Researcher: The target is a PilZ domain-containing protein from Methylobacterium: MTEDRRGAFRKNAFTFGTLLLACGEVGCLVWDATETGAQIEVENDQAVPDRFPIRLTDGADPRKAAVAWRKSRRIGVAFEG

The starting binder is a nanobody, numbered sequentially along its chain: EVQLVESGGGLVQPGGSLRLSCAASGFIGRRSLLSWVRQAPGKGLEWVATIILLVPRTDYVDSVKGRFTISRDNAKKSLYLQMNSLRAEDTAVYYCAKIDFDSGGLESRGQGTLVTVSS

A model of the two together, with the target as the first chain:
Amino acid sequence: MTEDRRGAFRKNAFTFGTLLLACGEVGCLVWDATETGAQIEVENDQAVPDRFPIRLTDGADPRKAAVAWRKSRRIGVAFEG
Amino acid sequence: EVQLVESGGGLVQPGGSLRLSCAASGFIGRRSLLSWVRQAPGKGLEWVATIILLVPRTDYVDSVKGRFTISRDNAKKSLYLQMNSLRAEDTAVYYCAKIDFDSGGLESRGQGTLVTVSS
Repeated sequence: MTEDRRGAFRKNAFTFGTLLLACGEVGCLVWDATETGAQIEVENDQAVPDRFPIRLTDGADPRKAAVAWRKSRRIGVAFEG
Repeated sequence: EVQLVESGGGLVQPGGSLRLSCAASGFIGRRSLLSWVRQAPGKGLEWVATIILLVPRTDYVDSVKGRFTISRDNAKKSLYLQMNSLRAEDTAVYYCAKIDFDSGGLESRGQGTLVTVSS
């Protein structure tokens, strides 16, 4: 029996991340994060540059991310440095 | 504080449809999870559906997939649950709820609205 009312959106399934773009902070969902990369999800038509700093969770230090692939609202990134 | 008020429940025959509404007072940010949960007589709370407002993304318990649709009208600050092809096992008090993402617990919920599916 689970007390978690988030359904499939449990904390360990994704996090709320933030892209630190020149236009300002942009929210995203972060899926499948590892030490080397992640999949992120943004709103339709959100412009995301090829390289950008990202916070993977609230309060985290920014990491440099580079786009590895784009598919609709999903973007695969590799971390640099 | 966000206050939630459910409405739209009633008596319906199997195979019928109902649309539940949840009016919210106050601000609900895009990093919010809103859910419908239900409680059948003599049972515990069962999660039904969640919407993450940011993207958005939705998810449903398997027993209602294809029959229920969660949605939100941002202009009216309302959450909806469209219920089609209702079955007797859907009989429950339905609550809309704001979910605390970090804990997974209910941050707030309304008083509930009763749905009875019976011949």

How does it sit?

Modeller: All structures and binding effects here are computed, not measured. CDR2 lays T50, I52, L54 and V55 across a largely hydrophobic surface that includes target F9, F14, F16 and L29. L33 in CDR1 and F101 in CDR3 also meet target F16, while framework W47 rests against target R5 and G7. Binder R30, R31 and R57 form salt bridges with target E43, D58 and E41, respectively.

Researcher: I52 lies against target F14 and F16. What does I52M do?

Modeller: The modelled interface deteriorates, and the candidate has no reliable placement. Branched isoleucine may fit those rings better than the longer, more flexible methionine.

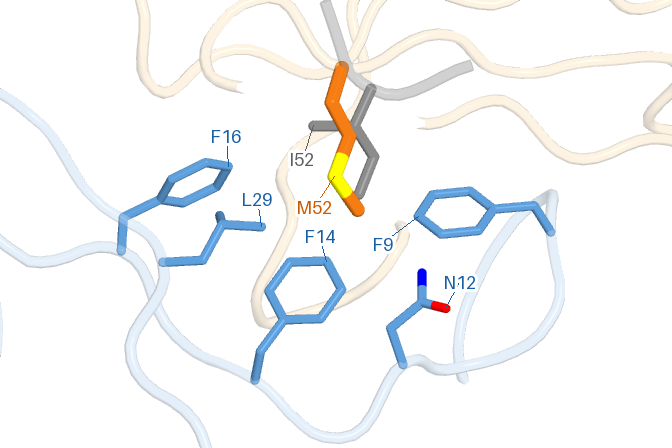
I52M near target F14 and F16, with the old side chain gray, the new one orange and target residues blue. Dashes in these pictures mark polar contacts in a single prediction; a bond that most other predictions lack is treated as absent in the text.

Researcher: And T58K, at a CDR2 position with no consistent target contact?

Modeller: It is predicted to diminish binding. No dependable pose emerges, and the contacts do not explain why.

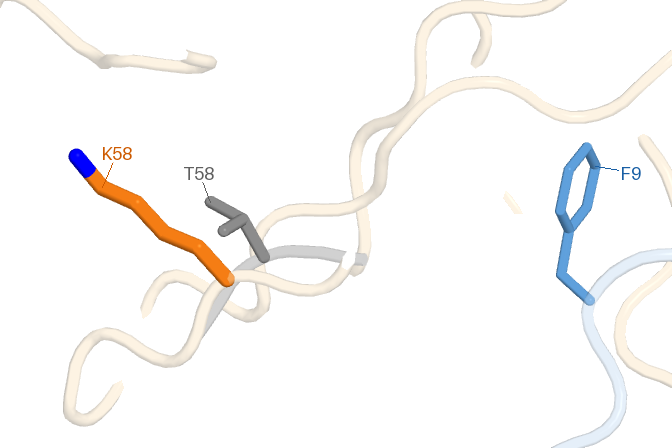
T58K, shown with target F9.

Researcher: Suppose R31G and I52L come together. R31 touches target F16 and pairs with D58, while I52 meets target F14 and F16.

Modeller: The modelled interface deteriorates, leaving the binding position uncertain. Glycine cannot make the salt bridge and leucine branches at a different point, so either mutation, or both, could be responsible.

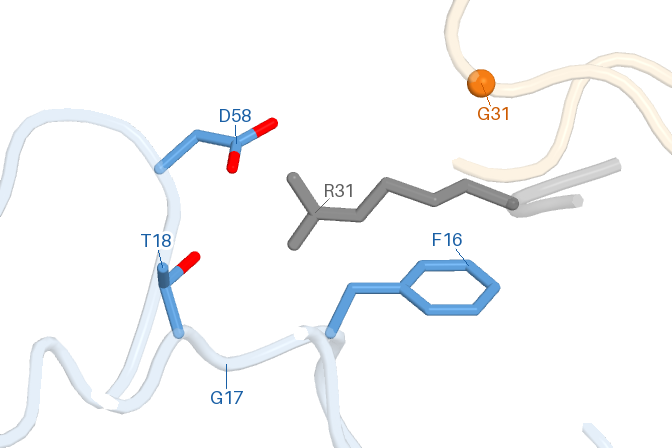
R31G near target F16 and D58, with the candidate laid onto the earlier pose.

Researcher: D102 in CDR3 only grazes target K11. How does D102F fare?

Modeller: Predicted binding is about the same, so D102 stays. The ring merely brushes target R10, apparently finding little surface to bury.

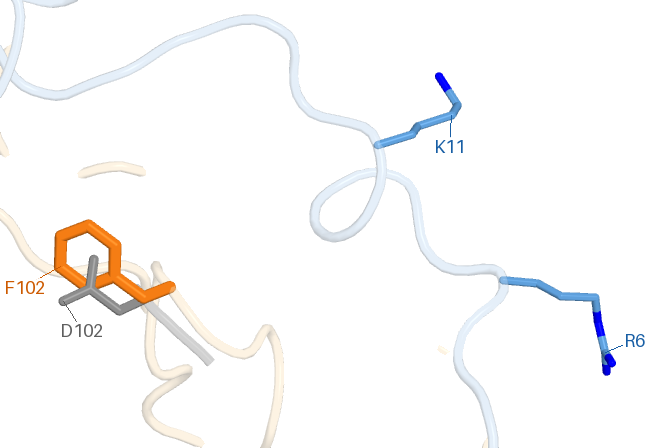
D102F with target R6 and K11.

Researcher: What about V55R? The valine contacts target L29, E41 and R73, with a backbone hydrogen bond to R73.

Modeller: Binding is predicted to diminish, and no convincing pose is found. Despite the acidic target residues nearby, arginine is probably too long and polar for this spot.

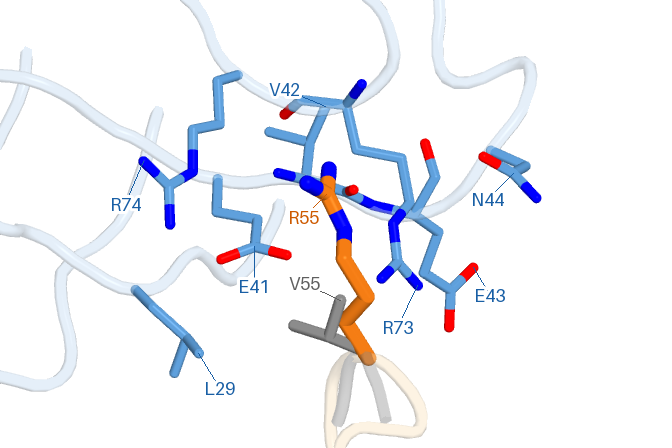
V55R laid onto the earlier pose, among target L29, E41, E43 and R73.

Researcher: R30 pairs with target E43. What happens with R30H?

Modeller: The modelled interface deteriorates, with no clear placement. Histidine is shorter and mostly uncharged, so it may forfeit an attraction that helps this particular design.

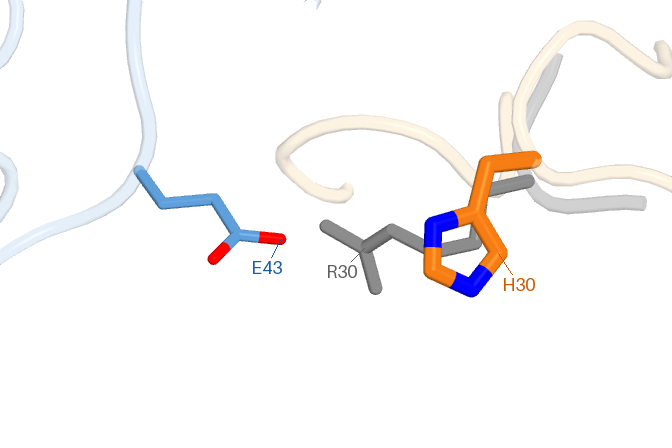
R30H beside target E43.

Researcher: And R31V alone, replacing the arginine that meets target F16 and D58?

Modeller: That is predicted to diminish binding, and the pose is uncertain. Valine offers hydrophobic surface, but presumably lacks the reach and charge to serve both partners. The start remains the working design.

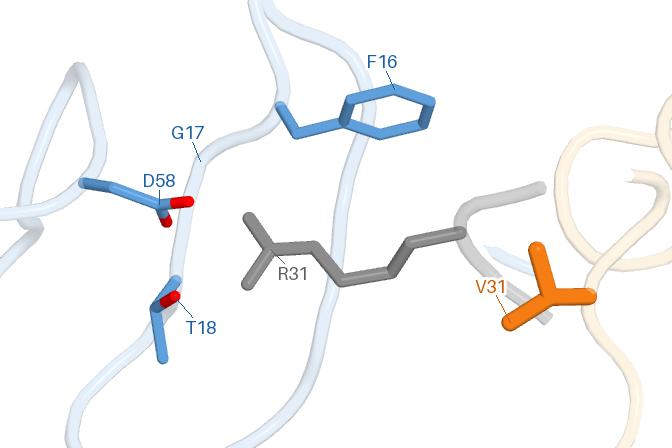
R31V near target F16 and D58, superimposed on the earlier pose.

Researcher: R57 in CDR2 leans on target W31 and pairs with E41, close to the target's positive R74. What does R57H give?

Modeller: The modelled interface improves, and this becomes the working design. H57 sits against target F9, W31 and E41 and hydrogen-bonds to E41, probably keeping a polar partner while easing repulsion from R74. Elsewhere, binder P56 gains contact with target E43 and R73, and binder R72 replaces R30 as E43's salt-bridge partner. L33 leaves target F16, and V55 loses its backbone bond to target R73.

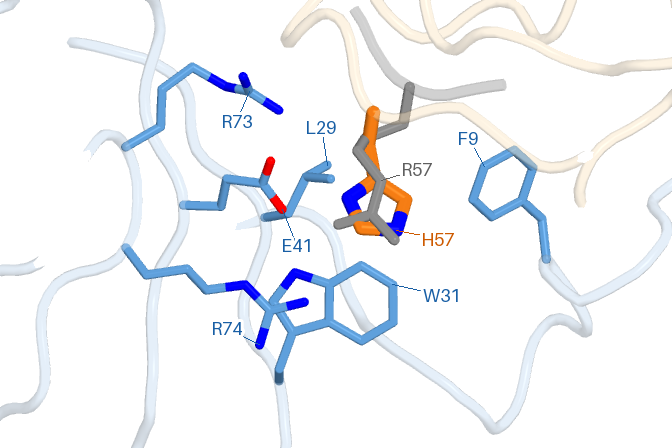
R57H among target F9, W31, E41 and R74.

Researcher: R31 still engages target F16 and D58. How does R31F compare?

Modeller: The mutation is predicted to diminish binding. F31 keeps the F16 contact without the salt bridge, while binder P56 and D59 lose packing against target R73 and A8, respectively. Together with the valine result, this suggests that the charge matters.

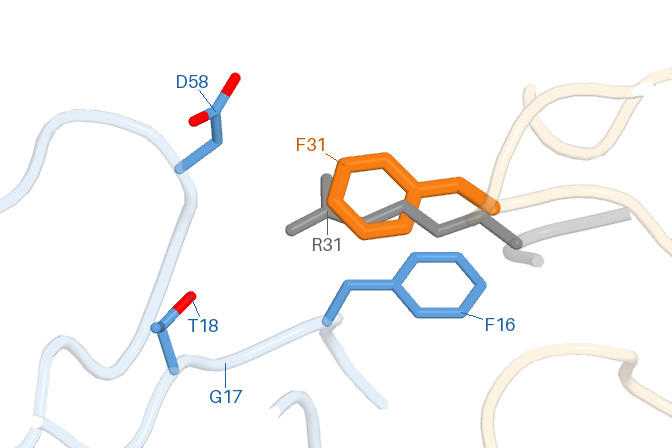
R31F beside target F16 and D58.

Researcher: What of S103T, where CDR3 lightly touches target R6?

Modeller: The modelled interface holds level, and serine is retained. Threonine makes the same glancing contact, so its extra methyl group seems to add little.

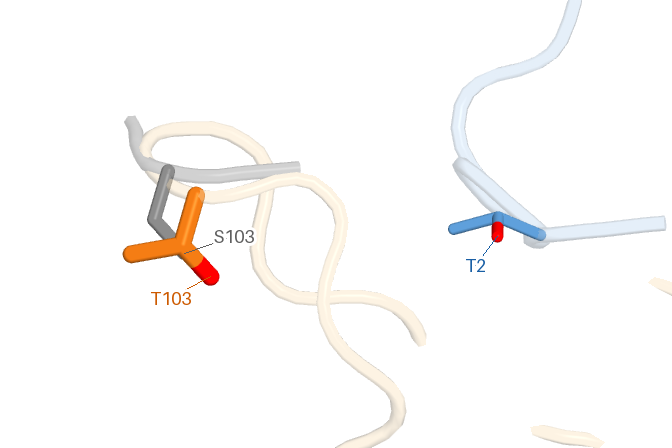
S103T, shown with target T2.

Researcher: Consider L33M with H57N. L33 now contacts target R6 and F9, and H57 meets target F9, W31 and E41.

Modeller: Together they are predicted to diminish binding. In a shifted pose, M33 contacts target F9 and F14, while N57 keeps the E41 hydrogen bond but none of the ring's packing. Binder W47 leaves target R5, I52 leaves target F9, and D59 loses its hydrogen bond to the target's A8 backbone. Losing the ring is a plausible cause, though methionine's effect cannot be separated from it.

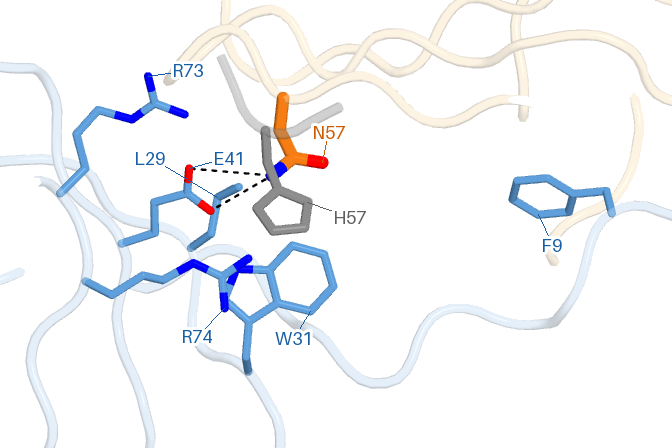
H57N with target F9, W31 and E41.

Researcher: And L33F with I99Y? L33 meets target R6 and F9, and I99 in CDR3 meets target R5 and R6.

Modeller: The modelled interface deteriorates. F33 reaches target F9, K11, F14 and F16, and Y99 hydrogen-bonds to target D4. But the binder shifts, parting W47 from target G7 and P56 from target E43 and R73. The added bulk may make local contacts at the expense of the overall fit.

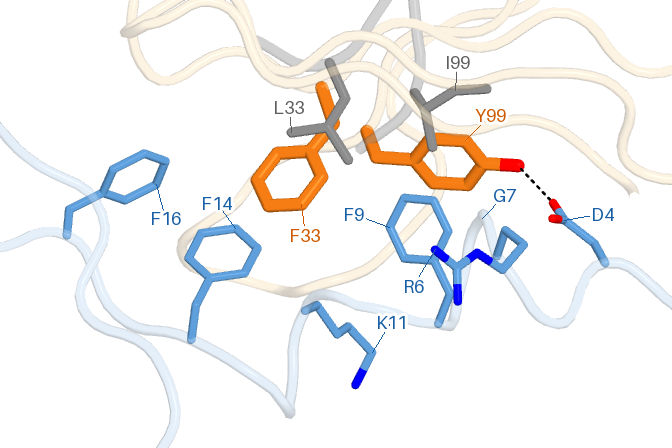
L33F and I99Y near target D4, F9, F14 and F16.

Researcher: Another candidate combines L33I and F101Y. L33 has those same partners, while F101 lies against target K11, F14 and F16 and makes a backbone hydrogen bond to R6.

Modeller: This pair is predicted to boost binding, and both mutations are carried forward. The pose shifts, with I33 on target F9 and Y101 against target F14 and F16, hydrogen-bonding to the F14 backbone. R30 regains target E43 and L54 reaches target L29, while P56 loses its packing on target E43 and R73, and H57 leaves target F9. Tyrosine's hydroxyl may anchor the ring, but neither mutation can be credited alone.

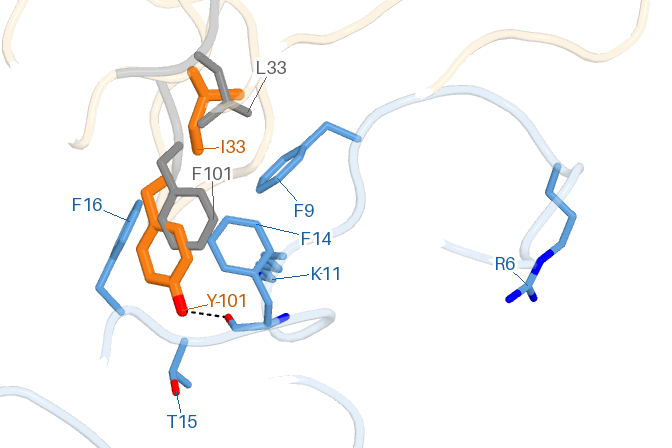
F101Y and L33I with target F9, K11, F14 and F16.

Researcher: P56 in CDR2 now makes a backbone hydrogen bond to target R73. What follows from P56G?

Modeller: The modelled interface improves, so G56 joins the working design. Glycine only skims R73, I52 loses target F16, and L54 loses target L29. The contacts do not account for the gain, though removing proline's rigid ring may let the loop settle more comfortably.

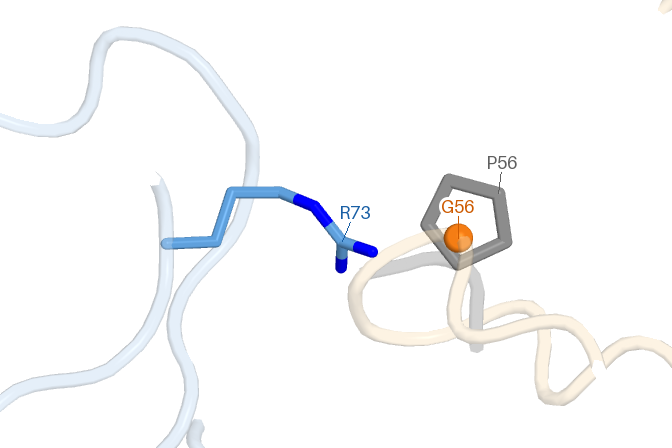
P56G beside target R73.

Researcher: L106 in CDR3 just reaches target M1. Does L106I matter?

Modeller: Predicted binding hardly changes, and leucine stays. Isoleucine has no lasting target contact, suggesting a peripheral position.

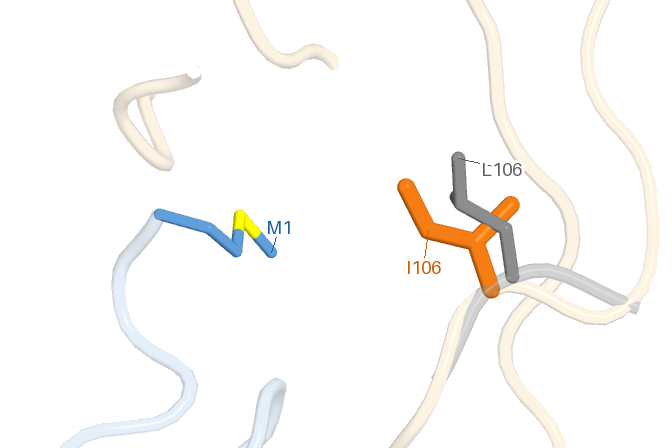
L106I with target M1.

Researcher: I99 now rests on target F9. How about I99V?

Modeller: The modelled interface is neither better nor worse, so I99 is kept. Valine still meets F9 in a shifted pose, so a smaller branched side chain appears sufficient.

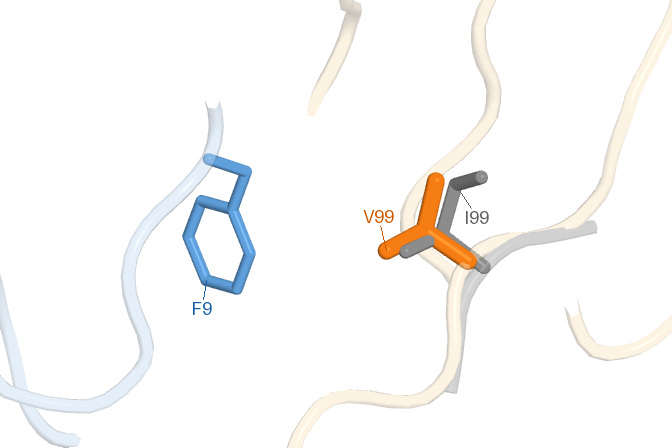
I99V beside target F9.

Researcher: And G104E, where CDR3 makes faint contact with target M1, A8 and F9?

Modeller: Expected binding is much the same, and glycine remains. Glutamate grazes target K11 as the binder moves. W47 gains target F9, I52 regains target F16, and Y101 adds a backbone hydrogen bond to target K11, yet these extra contacts bring no evident advantage.

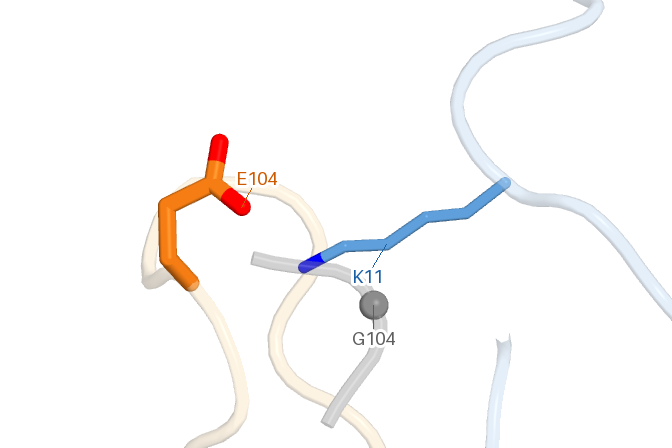
G104E near target K11, with the old binder laid onto the new pose.

Researcher: Y101 sits among target F9, F14 and F16, hydrogen-bonded to the F14 backbone. What does Y101M do?

Modeller: With methionine, the modelled interface deteriorates. The pose shifts, and M101 keeps F14 and F16 but lacks the F9 contact and the hydrogen bond. That points to a role for tyrosine's ring, its hydroxyl or both.

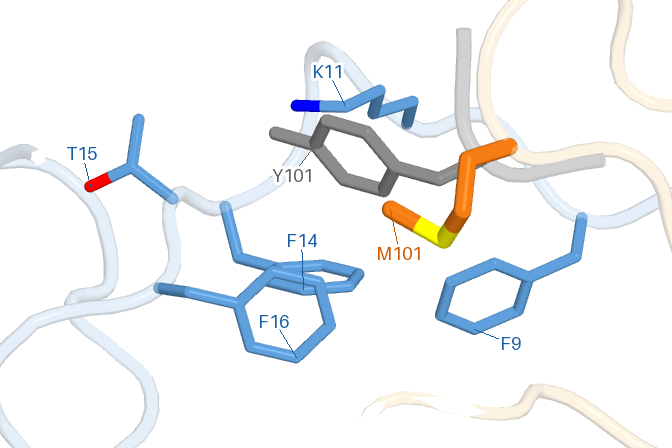
Y101M among target F9, F14 and F16.

Researcher: What about R30G with G56K? R30 now only brushes target E43, as G56 does target R73.

Modeller: Predicted binding stays roughly level, so neither is adopted. G30 has no stable contact, while K56 forms a salt bridge with target E43 and a backbone hydrogen bond to R73. The mutations might offset each other, or each might matter little.

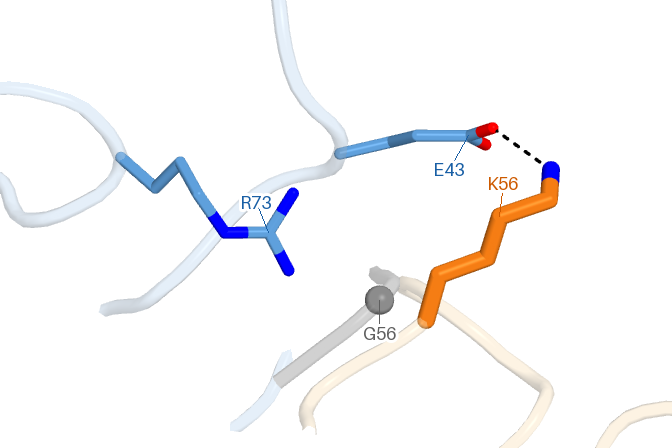
G56K with target E43 and R73.

Researcher: Which design is best overall?

Modeller: The working design carrying L33I, P56G, R57H and F101Y. Its modelled interface is far better than the starting one and is predicted with confidence: EVQLVESGGGLVQPGGSLRLSCAASGFIGRRSILSWVRQAPGKGLEWVATIILLVGHTDYVDSVKGRFTISRDNAKKSLYLQMNSLRAEDTAVYYCAKIDYDSGGLESRGQGTLVTVSS

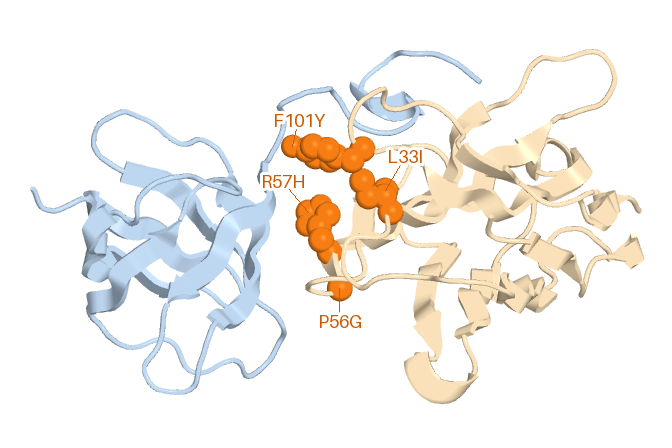
The final complex, with the target pale blue, the binder pale orange and side chains that differ from the start as orange spheres.

Researcher: What does this target want from a binder?

Modeller: The predictions favor compact hydrophobic side chains over its aromatic patch and adjoining strands: I33 and I99 on target F9, I52 on target F14 and L29, L54 on target F16, G27 and C28, and V55 on target C28, L29, E41 and V42. Framework W47 covers target G7 and A8.

They also favor residues that combine packing with a polar bond. R31 lies on target F16 while pairing with D58, H57 meets target W31 while bonding to E41, and Y101 joins the target's phenylalanines while bonding to the F14 backbone. Binder position 56 does better with glycine than proline, whereas 102, 103, 104 and 106 tolerate the mutations tried.

The predictions argue against removing the charge at binder position 31, placing arginine at 55 or 57, using methionine at 52 or 101, or putting large aromatics at 33 and 99 together. R30H and T58K are also disfavored, at least in the starting design.